# Mutational analysis of a minibinder against a PRC-barrel protein

The target was a PRC-barrel domain-containing protein from the Patescibacteria group.

Target sequence: MRMRLDLKQLKQLSVETESGQKLGKIYDVVFELEGQIIAQYLVRSLLHTKDYLISRDQVVRFEEKRIVVTDSVAKESVLSVEDPPPIRASVEPLTMRTEK

Starting binder sequence: QRPGESPRAFVRRESERAAEELRRYGTARRVFVAIVVDEARKQGVRLSEENVREIIRYYDEYRRELAQ

Computed backbone of the complex, before any changes:
């Protein structure tokens, strides 16, 4: 029997690497329409400090409460969406000078 | 893919392809960038920071065209 879930359930899964590092939760997916498959998962850490791009070929398996991905995903973040707080949006850049 | 294709040329080609495929869907910037970056990864193309900024510029053009 093939497991099925809806989008809300998918976004609630904990995204973890094979070695057990927790990356966060899925906040968006990219579909490949030919074949009607999920091509990529966009994952954001719980503190919203990092985003991870996870391709379908980097997913190891789905479990009831988590999705397991290869360890290689953790070494690169693609974009960090800096959501401005609702306050003025003039807040400090988080990654100003020292992030070299 | 193409051994002679520069990362800049790859970005142009792939961003234009993505924009065409997505032209009717108001896609978010993060998704547009993720598509192009993942394709670069799959094809072994290393992208510099400037290449990522180029992807963002192609995204801005795509959004302008959507607003027409």
């Amino acid at each position: 029997m093939r497991m099925r879930l809806d989008l809300k359930q998918l976004k609630q899964l904990s995204v973890e690497t094979e070695s057990g590092q927790k990356l966060g939760k899925i906040y968006d997916v990219v579909f490949e329409l030919e074949g009607q498959i999920i091509a990529q998962y966009l994952v954001r850490s719980l503190l919203h400090t990092k985003d991870y791009l996870i391709s379908r070929d980097q997913v190891v398996r789905f479990e009831e409460k988590r999705i397991v991905v290869t360890d290689s995903v953790a070494k690169e973040s693609v974009l960090s969406v800096e959501d401005p707080p609702p306050i003025r949006a003039s807040v400090e850049p988080l990654t100003m000078r020292t992030e070299k | 893919q193409r051994p002679g294709e520069s990362p800049r040329a790859f970005v142009r080609r792939e961003s234009e392809r993505a924009a065409e495929e997505l032209r009717r869907y108001g896609t978010a910037r993060r998704v547009f960038v993720a598509i192009v970056v993942d394709e670069a990864r799959k094809q072994g193309v290393r992208l510099s920071e400037e290449n990522v900024r180029e992807i963002i510029r192609y995204y801005d053009e795509y959004r302008r065209e959507l607003a027409q």

All structures and binding outcomes described here came from computation, not experiment.

## 1. Arg30Ile

Arg30, in the binder's second helix, formed a salt bridge with target Asp28 and lay against Tyr27, Leu42 and Val81. Introducing isoleucine lowered predicted binding, and the starting design remained the baseline. The variant could not be placed reliably on the target. Isoleucine preserved hydrophobic bulk, but probably could not replace arginine's charge and reach.

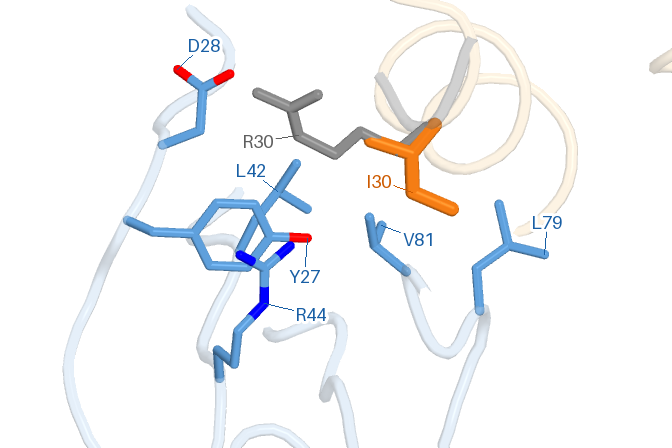
Arg30Ile overlaid on the baseline pose near target Tyr27, Asp28, Leu42 and Val81, with the old side chain gray, the new one orange and target residues blue. In every panel, a dashed line is a polar contact in that particular model; the text goes by what most predictions agree on, which may be fewer bonds.

## 2. Val37Gln + Asp38Pro

Further along that helix, Val37 and Asp38 both rested on target Leu53; Asp38 also touched Gln40 and hydrogen-bonded to Ser55. The double mutant was predicted to fall far below the baseline. No dependable pose emerged. Proline removed a hydrogen-bonding side chain and may have distorted the helix, while glutamine made a hydrophobic contact polar, but their effects could not be separated.

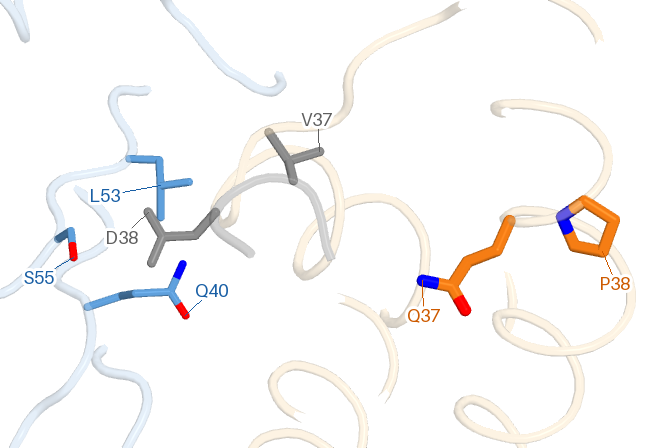
Val37Gln + Asp38Pro overlaid on the baseline pose, with target Gln40, Leu53 and Ser55.

## 3. Arg41Lys + Lys42Asn

Binder Arg41 hydrogen-bonded to target Ser55 and paired with Asp57, residues that its neighbor Lys42 only grazed. With both mutated, the model indicated looser binding and left the pose uncertain. Lysine kept the charge at position 41 but lacked arginine's broad hydrogen-bonding group, a possible cause alongside the charge lost at 42.

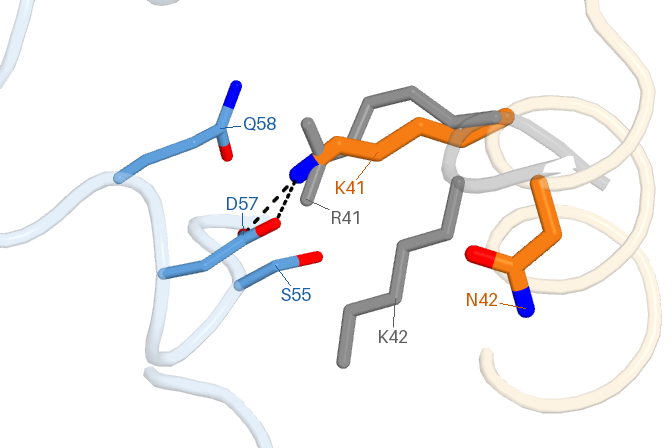
Arg41Lys + Lys42Asn, with target Ser55, Asp57 and Gln58.

## 4. Val31Trp

Val31, in the binder's second helix, packed against Val30 on a target strand. Introducing tryptophan brought a decline in predicted binding, with no well-defined complex. The indole ring was probably too large for a space that accommodated valine.

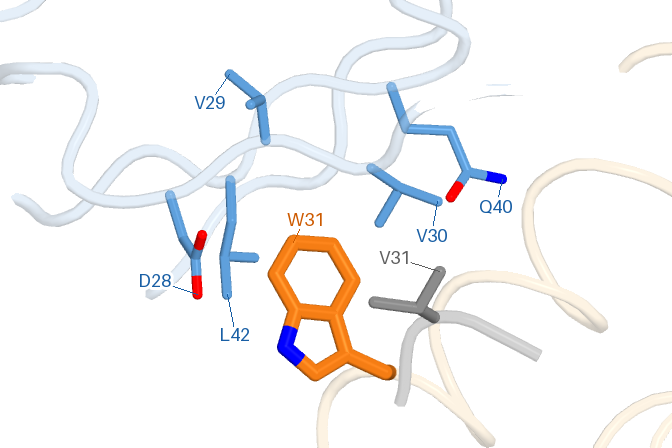
Val31Trp, with target Asp28, Val30, Gln40 and Leu42.

## 5. Ala34Ile

One helical turn away, Ala34 touched target Leu53 and made a backbone hydrogen bond to Gln40. The isoleucine variant was predicted to bind better and became the baseline.

The pose shifted, and Ile34 packed against target Gln40, Leu42 and Leu53 without the backbone bond. Binder Asp38 exchanged its packing on Gln40 for a hydrogen bond, while Arg41 lost its bond to Ser55. The larger side chain appeared to cover a mostly hydrophobic patch that alanine had left underfilled.

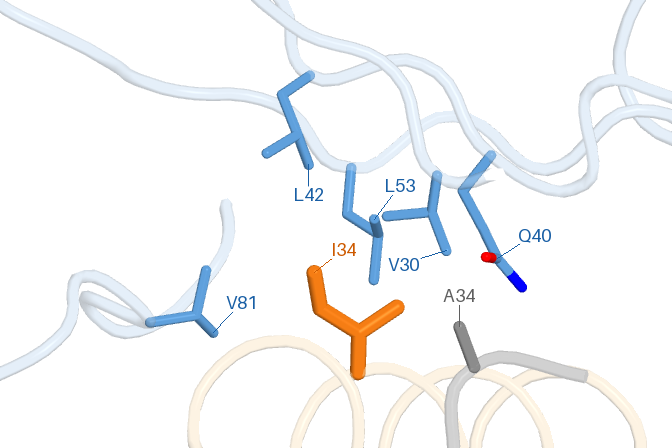
Ala34Ile, with target Gln40, Leu42 and Leu53.

## 6. Arg30Glu + Arg41Lys

Binder Arg30 now paired with target Asp28 and lay against Leu42, Val81 and Glu82, while Arg41 paired with Asp57 and touched Gln58. Mutating both gave much looser predicted binding and no trustworthy pose. Glutamate beside Asp28 and Glu82 would be expected to meet repulsion, although the lysine may also have contributed.

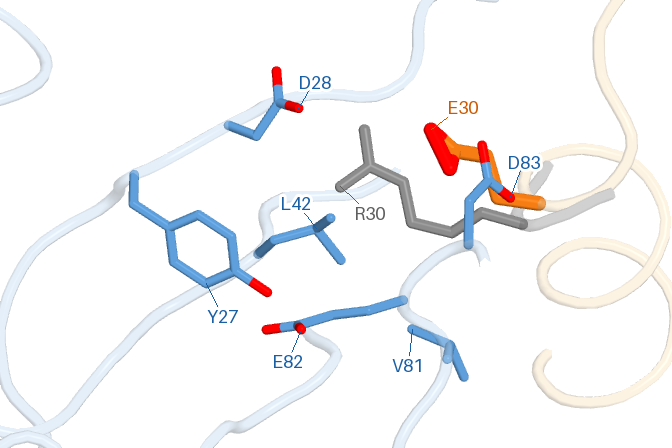
Arg30Glu, from the double mutant, overlaid on the baseline pose with target Asp28, Leu42, Val81 and Glu82.

## 7. Ile56Arg

Ile56, in the binder's third helix, had no consistent contact with the target. Introducing arginine improved predicted binding, and the mutation was carried forward.

Arg56 hydrogen-bonded to the backbone of target Ser80 and formed a salt bridge with Asp83. The pose moved again, and binder Arg29 also paired with Asp83. A long, positive side chain evidently suited this acidic target loop, extending the interface to a position that had been idle.

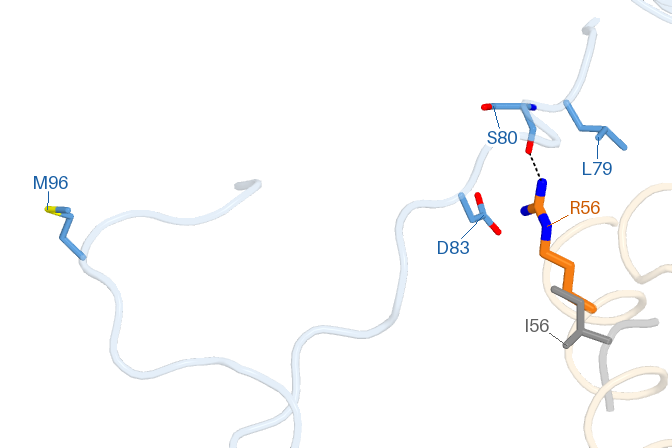
Ile56Arg, with target Leu79, Ser80 and Asp83.

## 8. Val52Ser

In the same helix, Val52 packed against target Leu79. The serine variant ranked far below the baseline in predicted binding. Ser52 scarcely reached Leu79, suggesting that it was too small and polar to cover the leucine. Binder Arg41 also abandoned its salt bridge with target Asp57 for contacts with Leu53 and Gln58, which may have added to the loss.

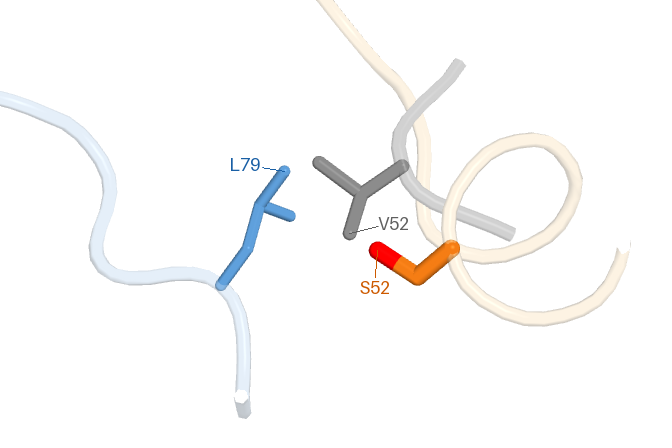
Val52Ser, with target Leu79.

## 9. Arg30Leu + Asp38Ser

In this baseline, binder Arg30 bridged target Asp28 and Glu82 and rested on Leu42 and Val81, while Asp38 hydrogen-bonded to Gln40 and Ser55. When both were replaced, modelled binding loosened greatly and the binder's position became uncertain. Leucine could form no salt bridge, and serine was probably too short to span both of aspartate's partners. Either could have been responsible.

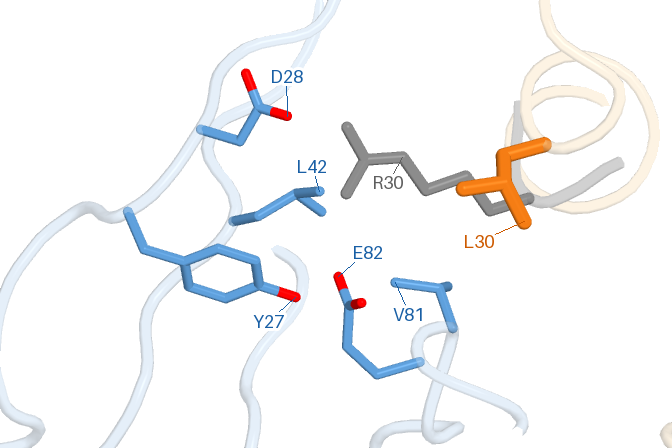
Arg30Leu, from the double mutant, overlaid on the baseline pose with target Asp28, Leu42, Val81 and Glu82.

## 10. Arg30Lys + Ile34Asn

This variant altered the binder arginine that bridged target Asp28 and Glu82, together with the isoleucine covering Gln40, Leu42 and Leu53. Introducing the pair caused a steep decline in predicted binding, without a reliable pose. Retaining a positive charge at position 30 was not enough here, though a polar amide against the target's leucines might alone have explained the result.

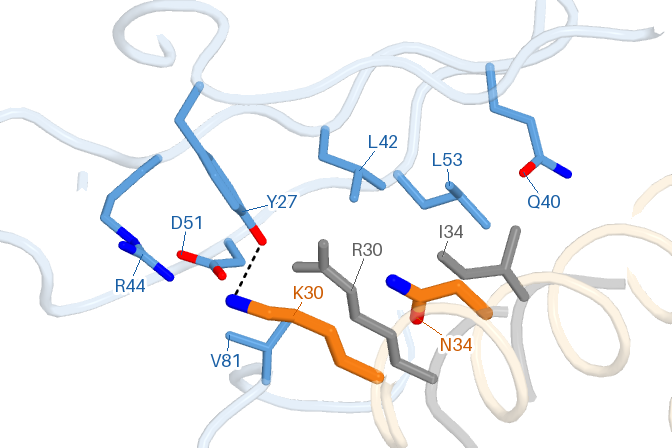
Arg30Lys + Ile34Asn, with target Tyr27, Gln40, Leu42, Leu53 and Val81.

## 11. Ile34Met

Binder Ile34, seated on target Gln40, Leu42 and Leu53, was next changed alone. The prediction placed methionine far below the baseline and offered no settled pose. Hydrophobicity was therefore insufficient. Since the smaller alanine had supported a defined complex, the site seemed to favor a compact side chain, with branched isoleucine filling it better than long, flexible methionine.

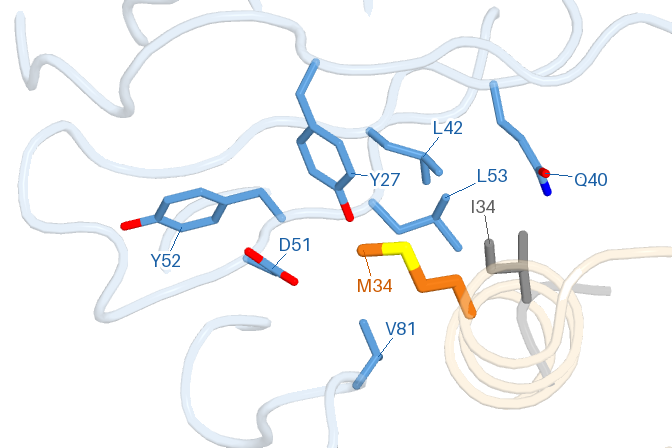
Ile34Met, with target Gln40, Leu42, Leu53 and Val81.

## 12. Arg56Leu

Binder Arg56 engaged the backbone of target Ser80 and the carboxylate of Asp83. With leucine in its place, expected binding was much looser. Leu56, like the original isoleucine, made no lasting contact with the target, supporting the inference that this position needed reach and a charged, hydrogen-bonding tip.

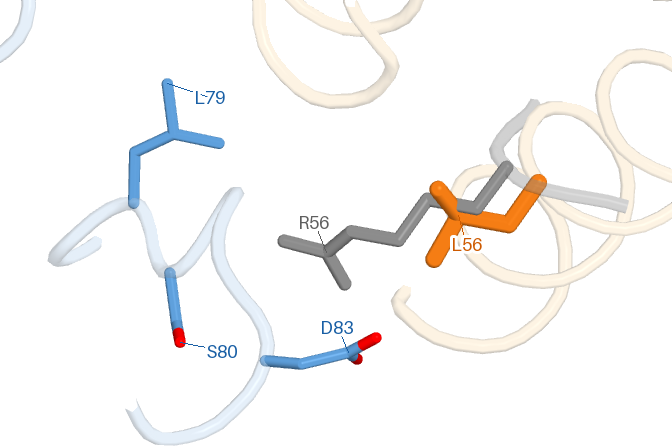
Arg56Leu, with target Leu79, Ser80 and Asp83.

## 13. Arg29Ile

Arg29, in the binder's second helix, also formed a salt bridge with target Asp83. Introducing isoleucine sharply reduced predicted binding. Ile29 made no persistent target contact, and the pose shifted, bringing binder Tyr25 against target Leu33. That contact apparently could not compensate for the missing charge pair.

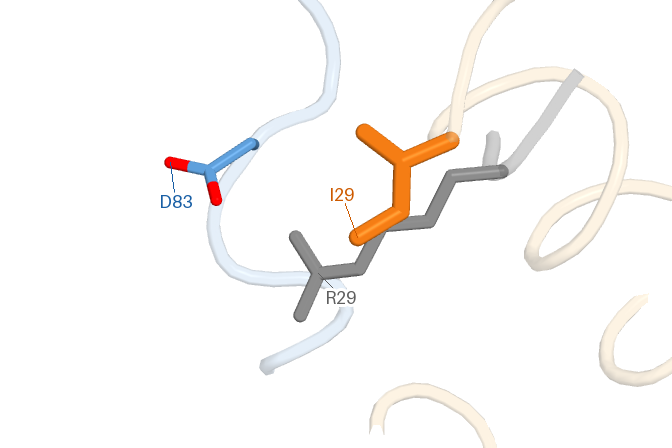
Arg29Ile, with target Asp83.

## 14. Arg29Gly + Arg41Glu

Binder Arg29 paired with target Asp83, while Arg41 paired with Asp57 and lay against Gln58 and Glu76. The double mutant was computed to rank far below the baseline, and its pose was unresolved. Glycine removed a salt bridge and may have loosened the helix, while glutamate introduced a negative charge near acidic residues. Both plausibly contributed.

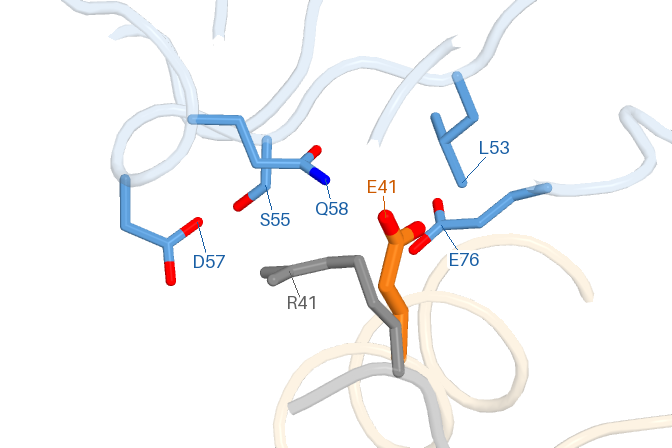
Arg41Glu, from the double mutant, overlaid on the baseline pose with target Asp57, Gln58 and Glu76.

## 15. Glu21Asp + Val37Leu

Glu21, in the binder's first helix, had no regular target contact, and Val37 only brushed target Leu53 and Leu79. When both were mutated, modelled binding weakened greatly and no reliable pose was found. The contacts did not explain so large an effect. Leucine may have crowded the interface, or aspartate may have destabilized its helix.

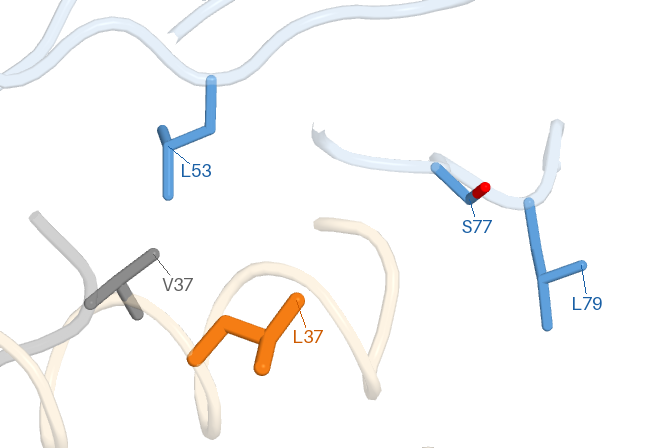
Val37Leu, from the double mutant, with target Leu53, Ser77 and Leu79.

## 16. Ser48Glu + Glu61Arg

Neither Ser48, in a binder loop, nor Glu61, in the third helix, contacted the target consistently. Introducing both mutations improved predicted binding, and the pair entered the baseline.

Glu48 only skimmed target Leu79, and Arg61 made no stable contact. However, binder Glu49 gained hydrogen bonds to target Ser80, including its backbone, and Val37 packed on Val81 as Arg30 lost that contact. The benefit was probably indirect, perhaps through a better-positioned loop, and could not be assigned to either mutation.

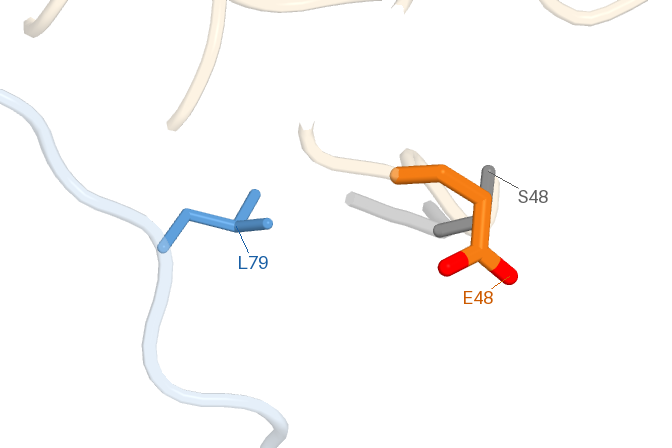
Ser48Glu, from the double mutant, with target Leu79.

## 17. Arg30Glu

Binder Arg30 still formed salt bridges with target Asp28 and Glu82. Tested alone, glutamate placed the variant far below the baseline in predicted binding, with no credible pose. Charge reversal at this position was thus sufficient for a large loss, most likely by turning attraction into repulsion.

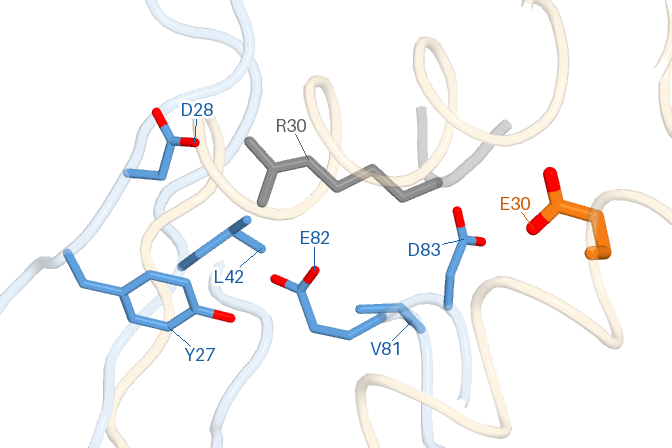
Arg30Glu overlaid on the baseline pose, with target Asp28, Val81 and Glu82.

## 18. Glu49Pro

Glu49, in the binder loop, packed against target Leu79 and hydrogen-bonded to Ser80. With proline there, predicted binding was looser. Pro49 retained the Leu79 contact but not the hydrogen bonds, the likely cost of having neither a polar side chain nor a backbone NH. Binder Val37 also lost contact with Leu79, while Arg30 gained packing on target Leu42.

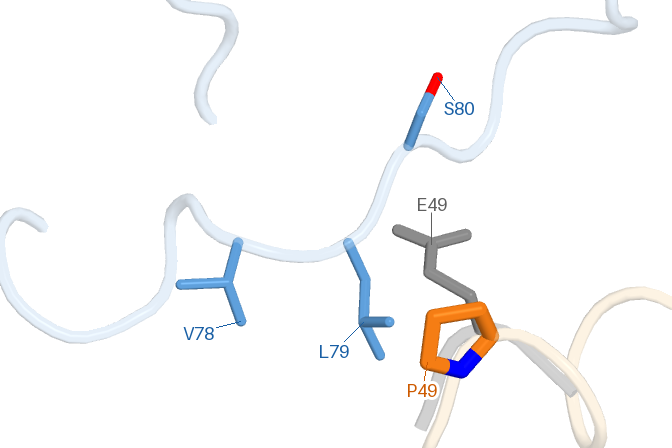
Glu49Pro, with target Val78, Leu79 and Ser80.

## The final design and the target's preferences

The best design was variant 16, carrying Ala34Ile + Ser48Glu + Ile56Arg + Glu61Arg. It had a confidently modelled interface and was predicted to bind far better than the starting design.

Final binder sequence: QRPGESPRAFVRRESERAAEELRRYGTARRVFVIIVVDEARKQGVRLEEENVREIRRYYDRYRRELAQ

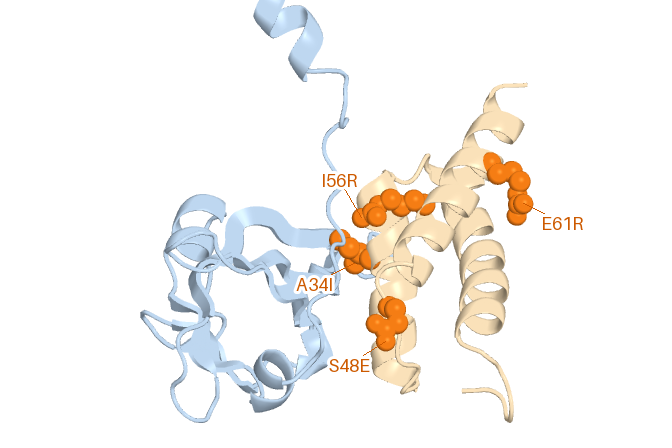
The final complex, with the target pale blue, the binder pale orange and side chains that differ from the start shown as orange spheres.

The predictions favored compact hydrophobic side chains at the center of the interface. Binder Ile34 covered target Gln40, Leu42, Leu53 and Val81, while Val33, Val37 and Val52 packed against the loop bearing Leu79 and Val81.

Around this center, they favored arginines facing the target's acidic residues: Arg30 at Asp28 and Glu82, Arg29 at Asp83 and, with evidence only from double mutants, Arg41 at Asp57. Arg56 was also preferred, ending up hydrogen-bonded to the backbone of target Ser80 and Glu82 and resting on Pro84. Further hydrogen bonds came from binder Asp38, with target Gln40 and Ser55, and from Glu49, with Ser80. Glu48 and Arg61 were supported only as a pair.

The predictions argued against aliphatic replacements for the arginines at binder positions 29, 30 and 56, and against a negative charge at 30. They likewise disfavored tryptophan at 31, methionine at 34, proline at 49 and serine at 52.